Designing a minibinder against a putative thioesterase from Arcobacter

Target sequence: MVIEEIQNKIHTQIPMTKLMKLELKDLNETQLITTAPLDINVNDKGTAFGGSLNSITIISSWCMAYYLSKKFNLENPSIVIFKNETKFIRPVTKDIICHTLIPNEEEQNTLLSKINTKNSASIKIHSQIIENDKVCVDFYGVYVIKT

Starting minibinder: SIFESARTARELIRALWRANNLAENELAEAVYDGASLSETVRRFDRALSEQGRIFADLRRRLRRKDDADPDQVAEVLASWADLEEELRRLRRRQ

Predicted structure:
Amino acid sequence: MVIEEIQNKIHTQIPMTKLMKLELKDLNETQLITTAPLDINVNDKGTAFGGSLNSITIISSWCMAYYLSKKFNLENPSIVIFKNETKFIRPVTKDIICHTLIPNEEEQNTLLSKINTKNSASIKIHSQIIENDKVCVDFYGVYVIKT
Amino acid sequence: SIFESARTARELIRALWRANNLAENELAEAVYDGASLSETVRRFDRALSEQGRIFADLRRRLRRKDDADPDQVAEVLASWADLEEELRRLRRRQ
């Protein structure tokens, strides 16, 4: 399955993700769901460590960019983050669950068009860590994909 | 295009974000293409100018909507202002 492939890739090539126990749980028509346990990602107050939360949102959004590169059959994609904005709105008190939205068709079409014309494109990806139906962390990242 | 078809406050705010993001994407691409500082400034300035005309038109249309969420409007306007400031910062480095 594609999520198992992506998870194996990040655990191998970004070893910190294995230490954090970051896992890809589901990929459906609208979003990617990733998880990490609280206990190894805890801060001095017993809630989730902000550094882990930011890393999880950055890496989860990277996984979405990689998924799109695979969906488009891109060869040897290089995917790097250019910029992000993260809002820490509420403390995370349980195991961490991150939701990463699949960019809409217009955004995907723009991405593919630029790759086809100049081998480089960027896309903004939205991730949220949600607990009890409330947004705790709100993240946007601009990712550049080169081929 | 969503720039021409947007009608409601929600659609106009989404269109403003699209114009903002297209301009920001050009900066990101120039940096990762390894463009020189001069070429990065030229590409980003061009993108801001092109999207800026669209952004200004959408903003005028949005002002006619009395049901727009002021926090959402403020957020996209701040993002655009940050891009304009980034261009000024890059120019100072030249």

All structures and binding outcomes here are predicted by computation, and none has been measured.

Relative to the starting design, Leu27→Tyr/Tyr32→Ala is likely beneficial for binding the target. Both positions lie in the binder's first helix. Tyr27 rests against target Phe82, as the leucine did. Tyr32 covered target Val80, Phe82 and Val144 and hydrogen-bonded to the Ile81 backbone, whereas Ala32 keeps only the Val144 contact and a backbone hydrogen bond to Lys146. Binder Asp33 gains a salt bridge to that lysine. Aromatic pairing at 27 or relief of crowding at 32 could explain the gain. This variant becomes the working design.

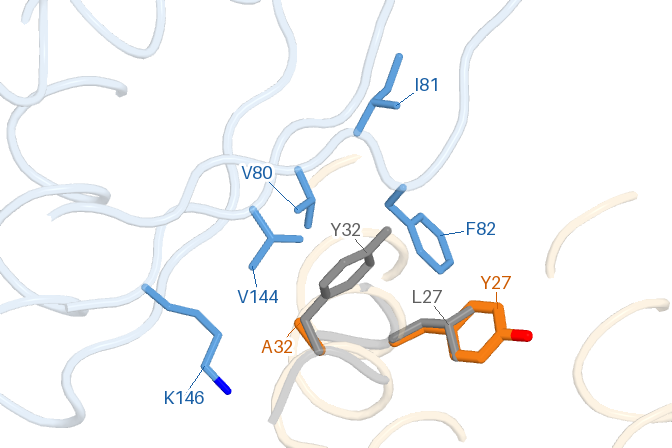
Leu27→Tyr/Tyr32→Ala near target Phe82, Val144 and Lys146, with old side chains gray, new ones orange and target residues blue. The close-ups each come from a single predicted structure, whose polar contacts are dashed; the text goes by what most predictions agree on, which may be fewer bonds.

Versus the working design, Asn20→Trp is predicted to bind much worse. Asn20, in the first helix, only grazes target Lys124, and the tryptophan variant has no reliable placement on the target. There may be too little room for a large ring, but the contacts do not establish this.

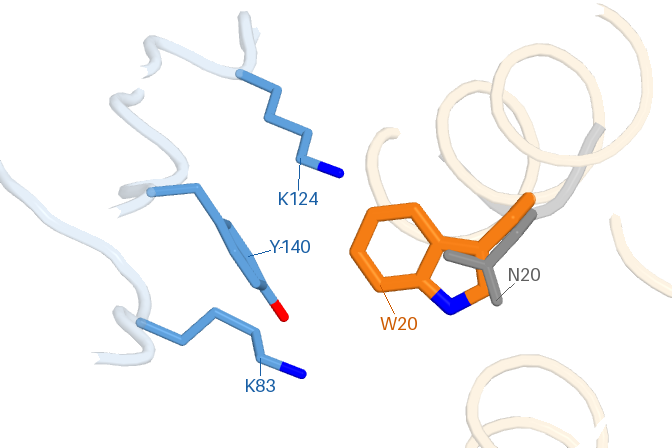
Asn20→Trp with target Lys83, Lys124 and Tyr140.

Introducing Asn21→Gln is expected to lower binding sharply. Asn21, one step along the helix, lies against target Lys124 and hydrogen-bonds to it. Glutamine offers the same amide one carbon farther out, yet the complex becomes uncertain, suggesting that reach matters here.

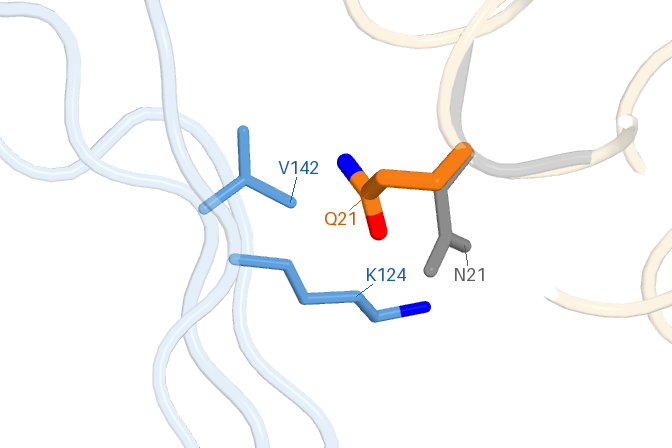
Asn21→Gln laid onto the earlier design's pose, beside target Lys124 and Val142.

In terms of predicted binding, Asn21→Asp/Arg64→Gly makes the binder far superior to the working design. Asp21 keeps asparagine's length and turns the hydrogen bond with target Lys124 into a salt bridge, while binder Glu24 gives up its own bridge to that lysine and settles against Lys83. Position 64, in the second helix, has no steady target contact before or after. The new charge pair is a plausible cause, although neither mutation is tested alone. Both are carried forward.

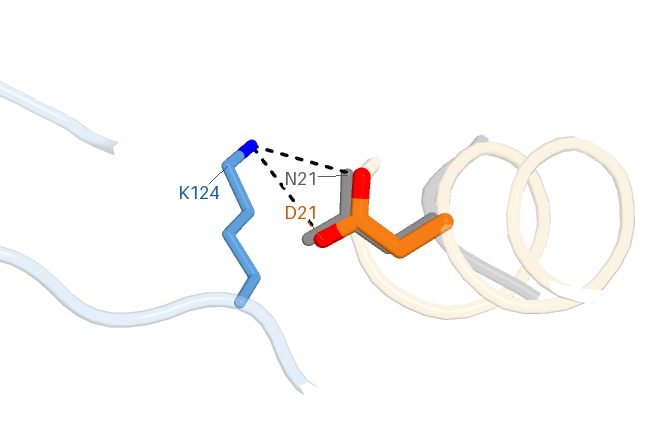
Asn21→Asp beside target Lys124.

Per the model, binding after Glu24→Trp moves steeply downward. Tryptophan at this first-helix position still touches target Lys83 but cannot form the glutamate's salt bridge. Charge pairing appears to be worth more here than added bulk.

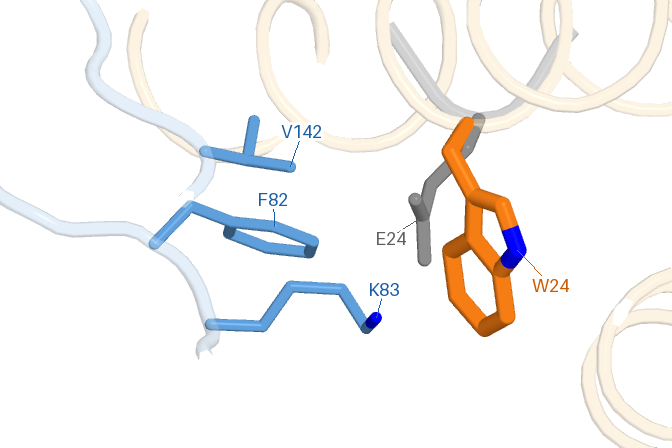
Glu24→Trp with target Phe82, Lys83 and Val142.

Ala28→Leu/Glu29→Ile is likely very detrimental to binding. In the working design's first helix, Ala28 sits against target Phe82, and Glu29 bridges Lys114 and Lys118 while hydrogen-bonding to the side chain and backbone of Ser122. The variant cannot be placed with confidence. Isoleucine can make none of those polar bonds and leucine may crowd Phe82, so either could be responsible.

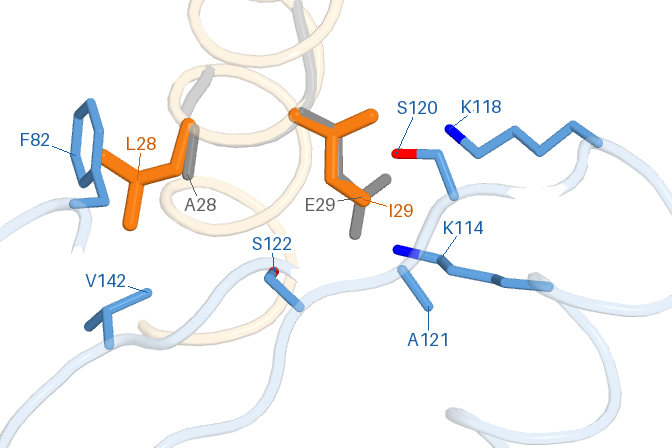
Ala28→Leu/Glu29→Ile laid onto the earlier design's pose, near target Phe82, Lys114, Lys118 and Ser122.

Compared with the working design, Arg18→Gln/Glu26→Asp binds far worse in the prediction. Both first-helix residues face a helical part of the target. Arg18 forms a salt bridge with target Glu106, leans on Glu107 and hydrogen-bonds to Thr110, whereas glutamine manages only a hydrogen bond to Glu106. Glu26 pairs with target Lys114 and Lys118, but the shorter aspartate reaches only Lys114. The two lost charge pairs may both contribute.

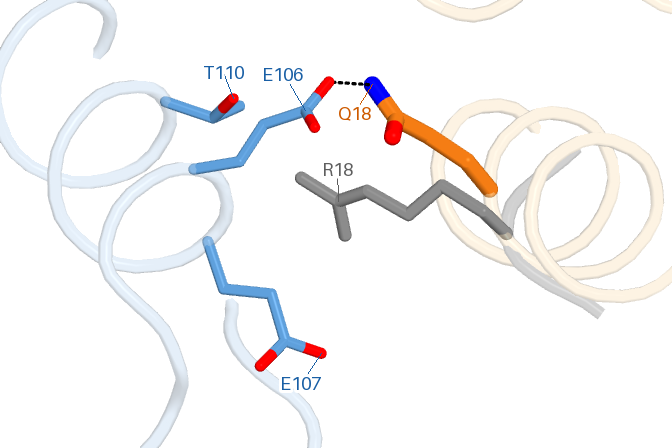
Arg18→Gln with target Glu106, Glu107 and Thr110.

Introducing Leu22→Phe/Glu24→Asp is expected to reduce binding greatly. Leu22, also in the first helix, just brushes target Thr110, while Glu24 pairs with Lys83. No dependable pose emerges for the variant. Aspartate may fall short of the lysine, or phenylalanine may be too bulky.

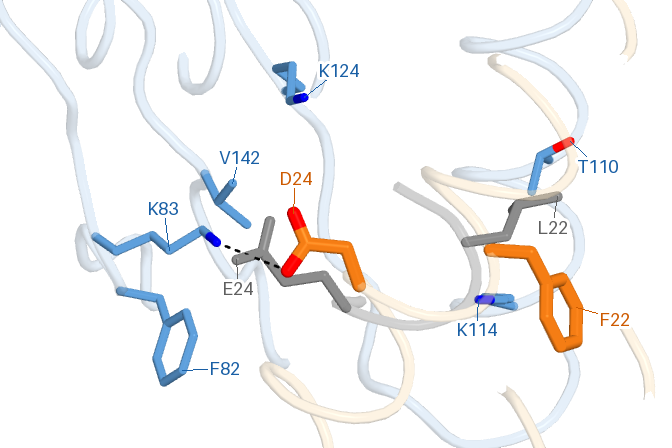
Leu22→Phe/Glu24→Asp near target Lys83, Thr110 and Lys114.

Tyr27→Asp presumably leaves the binder far inferior to the working design at binding the target. The tyrosine ring lies against target Phe82, and with aspartate the binding arrangement becomes uncertain. A small charged group is probably a poor partner for this hydrophobic side chain, even on a target with so many lysines.

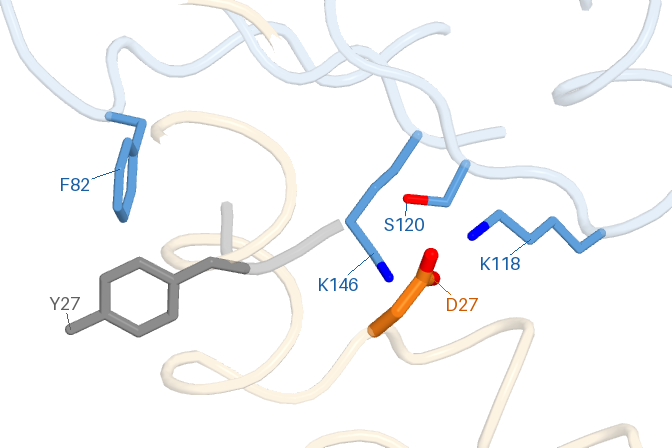
Tyr27→Asp laid onto the earlier design's pose, with target Phe82, Lys118, Ser120 and Lys146.

Modelled binding after Ile2→Tyr/Glu26→Tyr falls steeply. Ile2 lies in a loop at the binder's N-terminus and has no steady target contact, while Glu26 bridges target Lys114 and Lys118. The variant finds no convincing position on the target. Removing the acid is the likelier cause, though the two mutations are not separated.

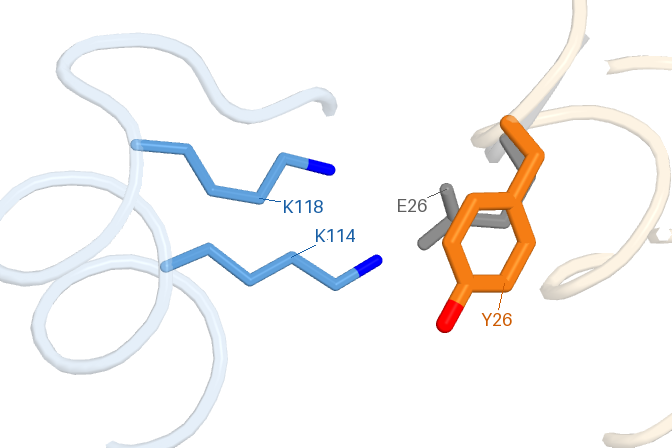
Glu26→Tyr beside target Lys114 and Lys118.

Relative to the working design, Ile2→Asn/Ala32→Leu is likely to harm binding severely. Asn2 comes into faint contact with target Glu106. Leu32 extends beyond Val144 to target Val80 and Phe82, much as the original tyrosine did, and binder Glu24 loses its close fit against Lys83. The added contacts do not explain the drop, but bulk at 32 may shift the helix unfavorably.

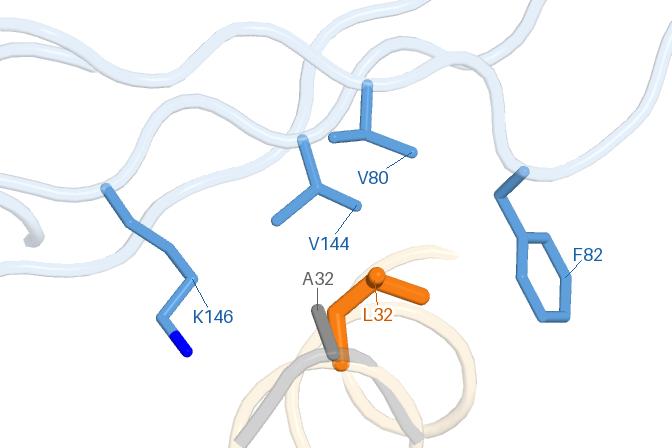
Ala32→Leu with target Val80, Phe82, Val144 and Lys146.

Arg18→Ser/Tyr27→Phe is predicted to bind much worse than the working design, and its pose is uncertain. Serine lacks the length and charge with which Arg18 engages target Glu106, Glu107 and Thr110. Phenylalanine retains a ring that could meet target Phe82, so losing the arginine seems the larger change, although a role for the tyrosine hydroxyl cannot be excluded.

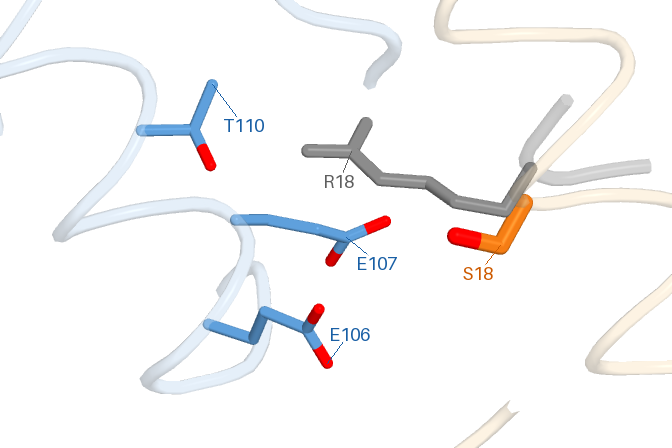
Arg18→Ser with target Glu106, Glu107 and Thr110.

Introducing Val31→Ala/Asp33→Asn is expected to weaken binding greatly. At these first-helix positions, Ala31 still touches target Phe82, and Asn33 keeps the hydrogen bond to Ser120 and lies against Lys146. However, binder Glu26 and Glu29 both lose their salt bridges to target Lys118. Less hydrophobic cover on Phe82 and less negative charge near the lysines may each play a part.

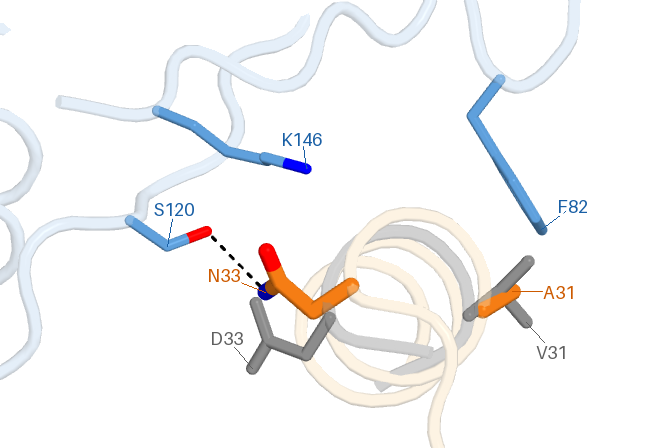
Val31→Ala/Asp33→Asn near target Phe82, Ser120 and Lys146.

In terms of binding the target, Asn25→Phe presumably makes the binder superior to the working design. Asn25, in the first helix, touches and hydrogen-bonds to target Ser122. Phenylalanine gives up that bond but spreads across Ser122, Ile123, Lys124 and Val142 on the target's strands. Binder Glu24 also gains contact with Phe82, while Asp33 loses its hydrogen bond to Ser120. Burying this broader surface appears to outweigh the lost bonds, and the mutation joins the working design.

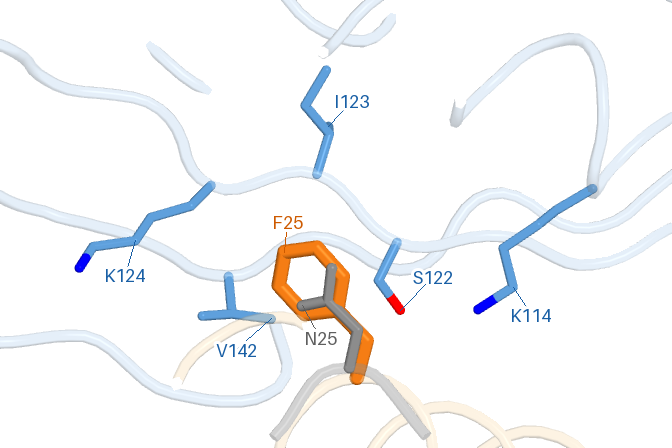
Asn25→Phe with target Ser122, Ile123, Lys124 and Val142.

Per the model, binding after Arg14→Glu moves neither up nor down appreciably. Arg14, in the first helix, only skims Asn104 in a target loop, and glutamate makes no steady contact. The position seems too peripheral for its charge to matter, and the working design keeps arginine.

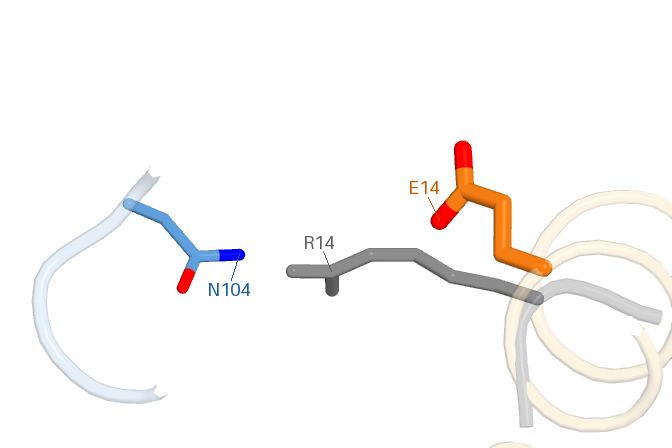
Arg14→Glu near target Asn104.

Glu29→Asp/Ala32→Phe is likely highly detrimental to binding, and the variant has no trustworthy pose. Aspartate may be too short to reach target Lys114, Lys118 and Ser122 together, as Glu29 does. Phenylalanine restores bulk where Ala32 meets target Val144 and Lys146. Either change could account for the result.

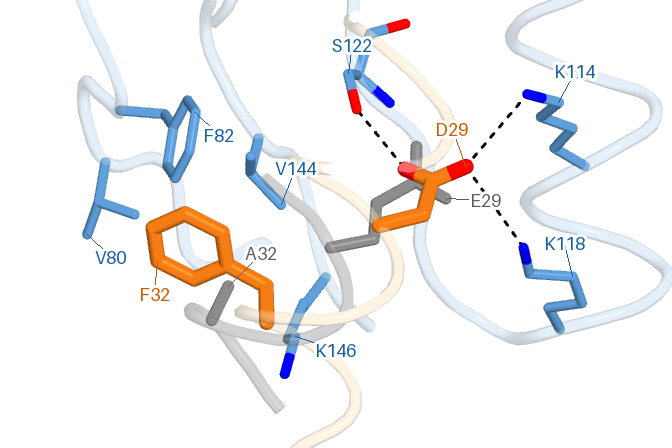
Glu29→Asp/Ala32→Phe near target Lys114, Lys118, Ser122 and Val144.

The best design overall carries Asn21→Asp/Asn25→Phe/Leu27→Tyr/Tyr32→Ala/Arg64→Gly. It is predicted to bind far better than the starting design, with a confidently modelled interface.

Final sequence: SIFESARTARELIRALWRANDLAEFEYAEAVADGASLSETVRRFDRALSEQGRIFADLRRRLRGKDDADPDQVAEVLASWADLEEELRRLRRRQ

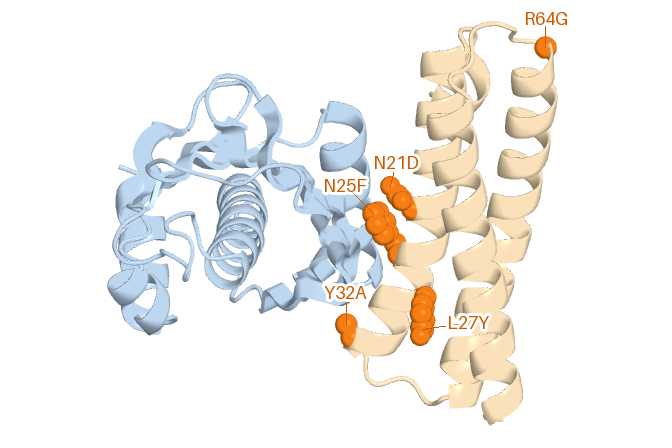
The whole final complex, with the target pale blue, the binder pale orange and side chains that differ from the start as orange spheres.

The predictions favor a binder whose first helix combines a hydrophobic patch with well-placed charges. Binder Phe25 covers the target's strands from Ser122 to Lys124 and at Val142. Binder Tyr27, Ala28 and Val31 surround target Phe82, and a small residue at 32 seems to suit Val144. Acids meet the target's lysines: Asp21 with Lys124, Glu24 with Lys83, Glu26 and Glu29 with Lys114 and Lys118, and Asp33 with Lys146. Binder Arg18 supplies a long positive side chain for target Glu106, and Glu75 in the third helix adds a salt bridge to Lys87.

The predictions disfavor tryptophan at binder positions 20 and 24, glutamine at 21 and aspartate at 27. With less certainty, because these mutations come in pairs, they also argue against shortening the glutamates, removing charge at 18, 26, 29 or 33, and adding bulk at 22, 28 or 32.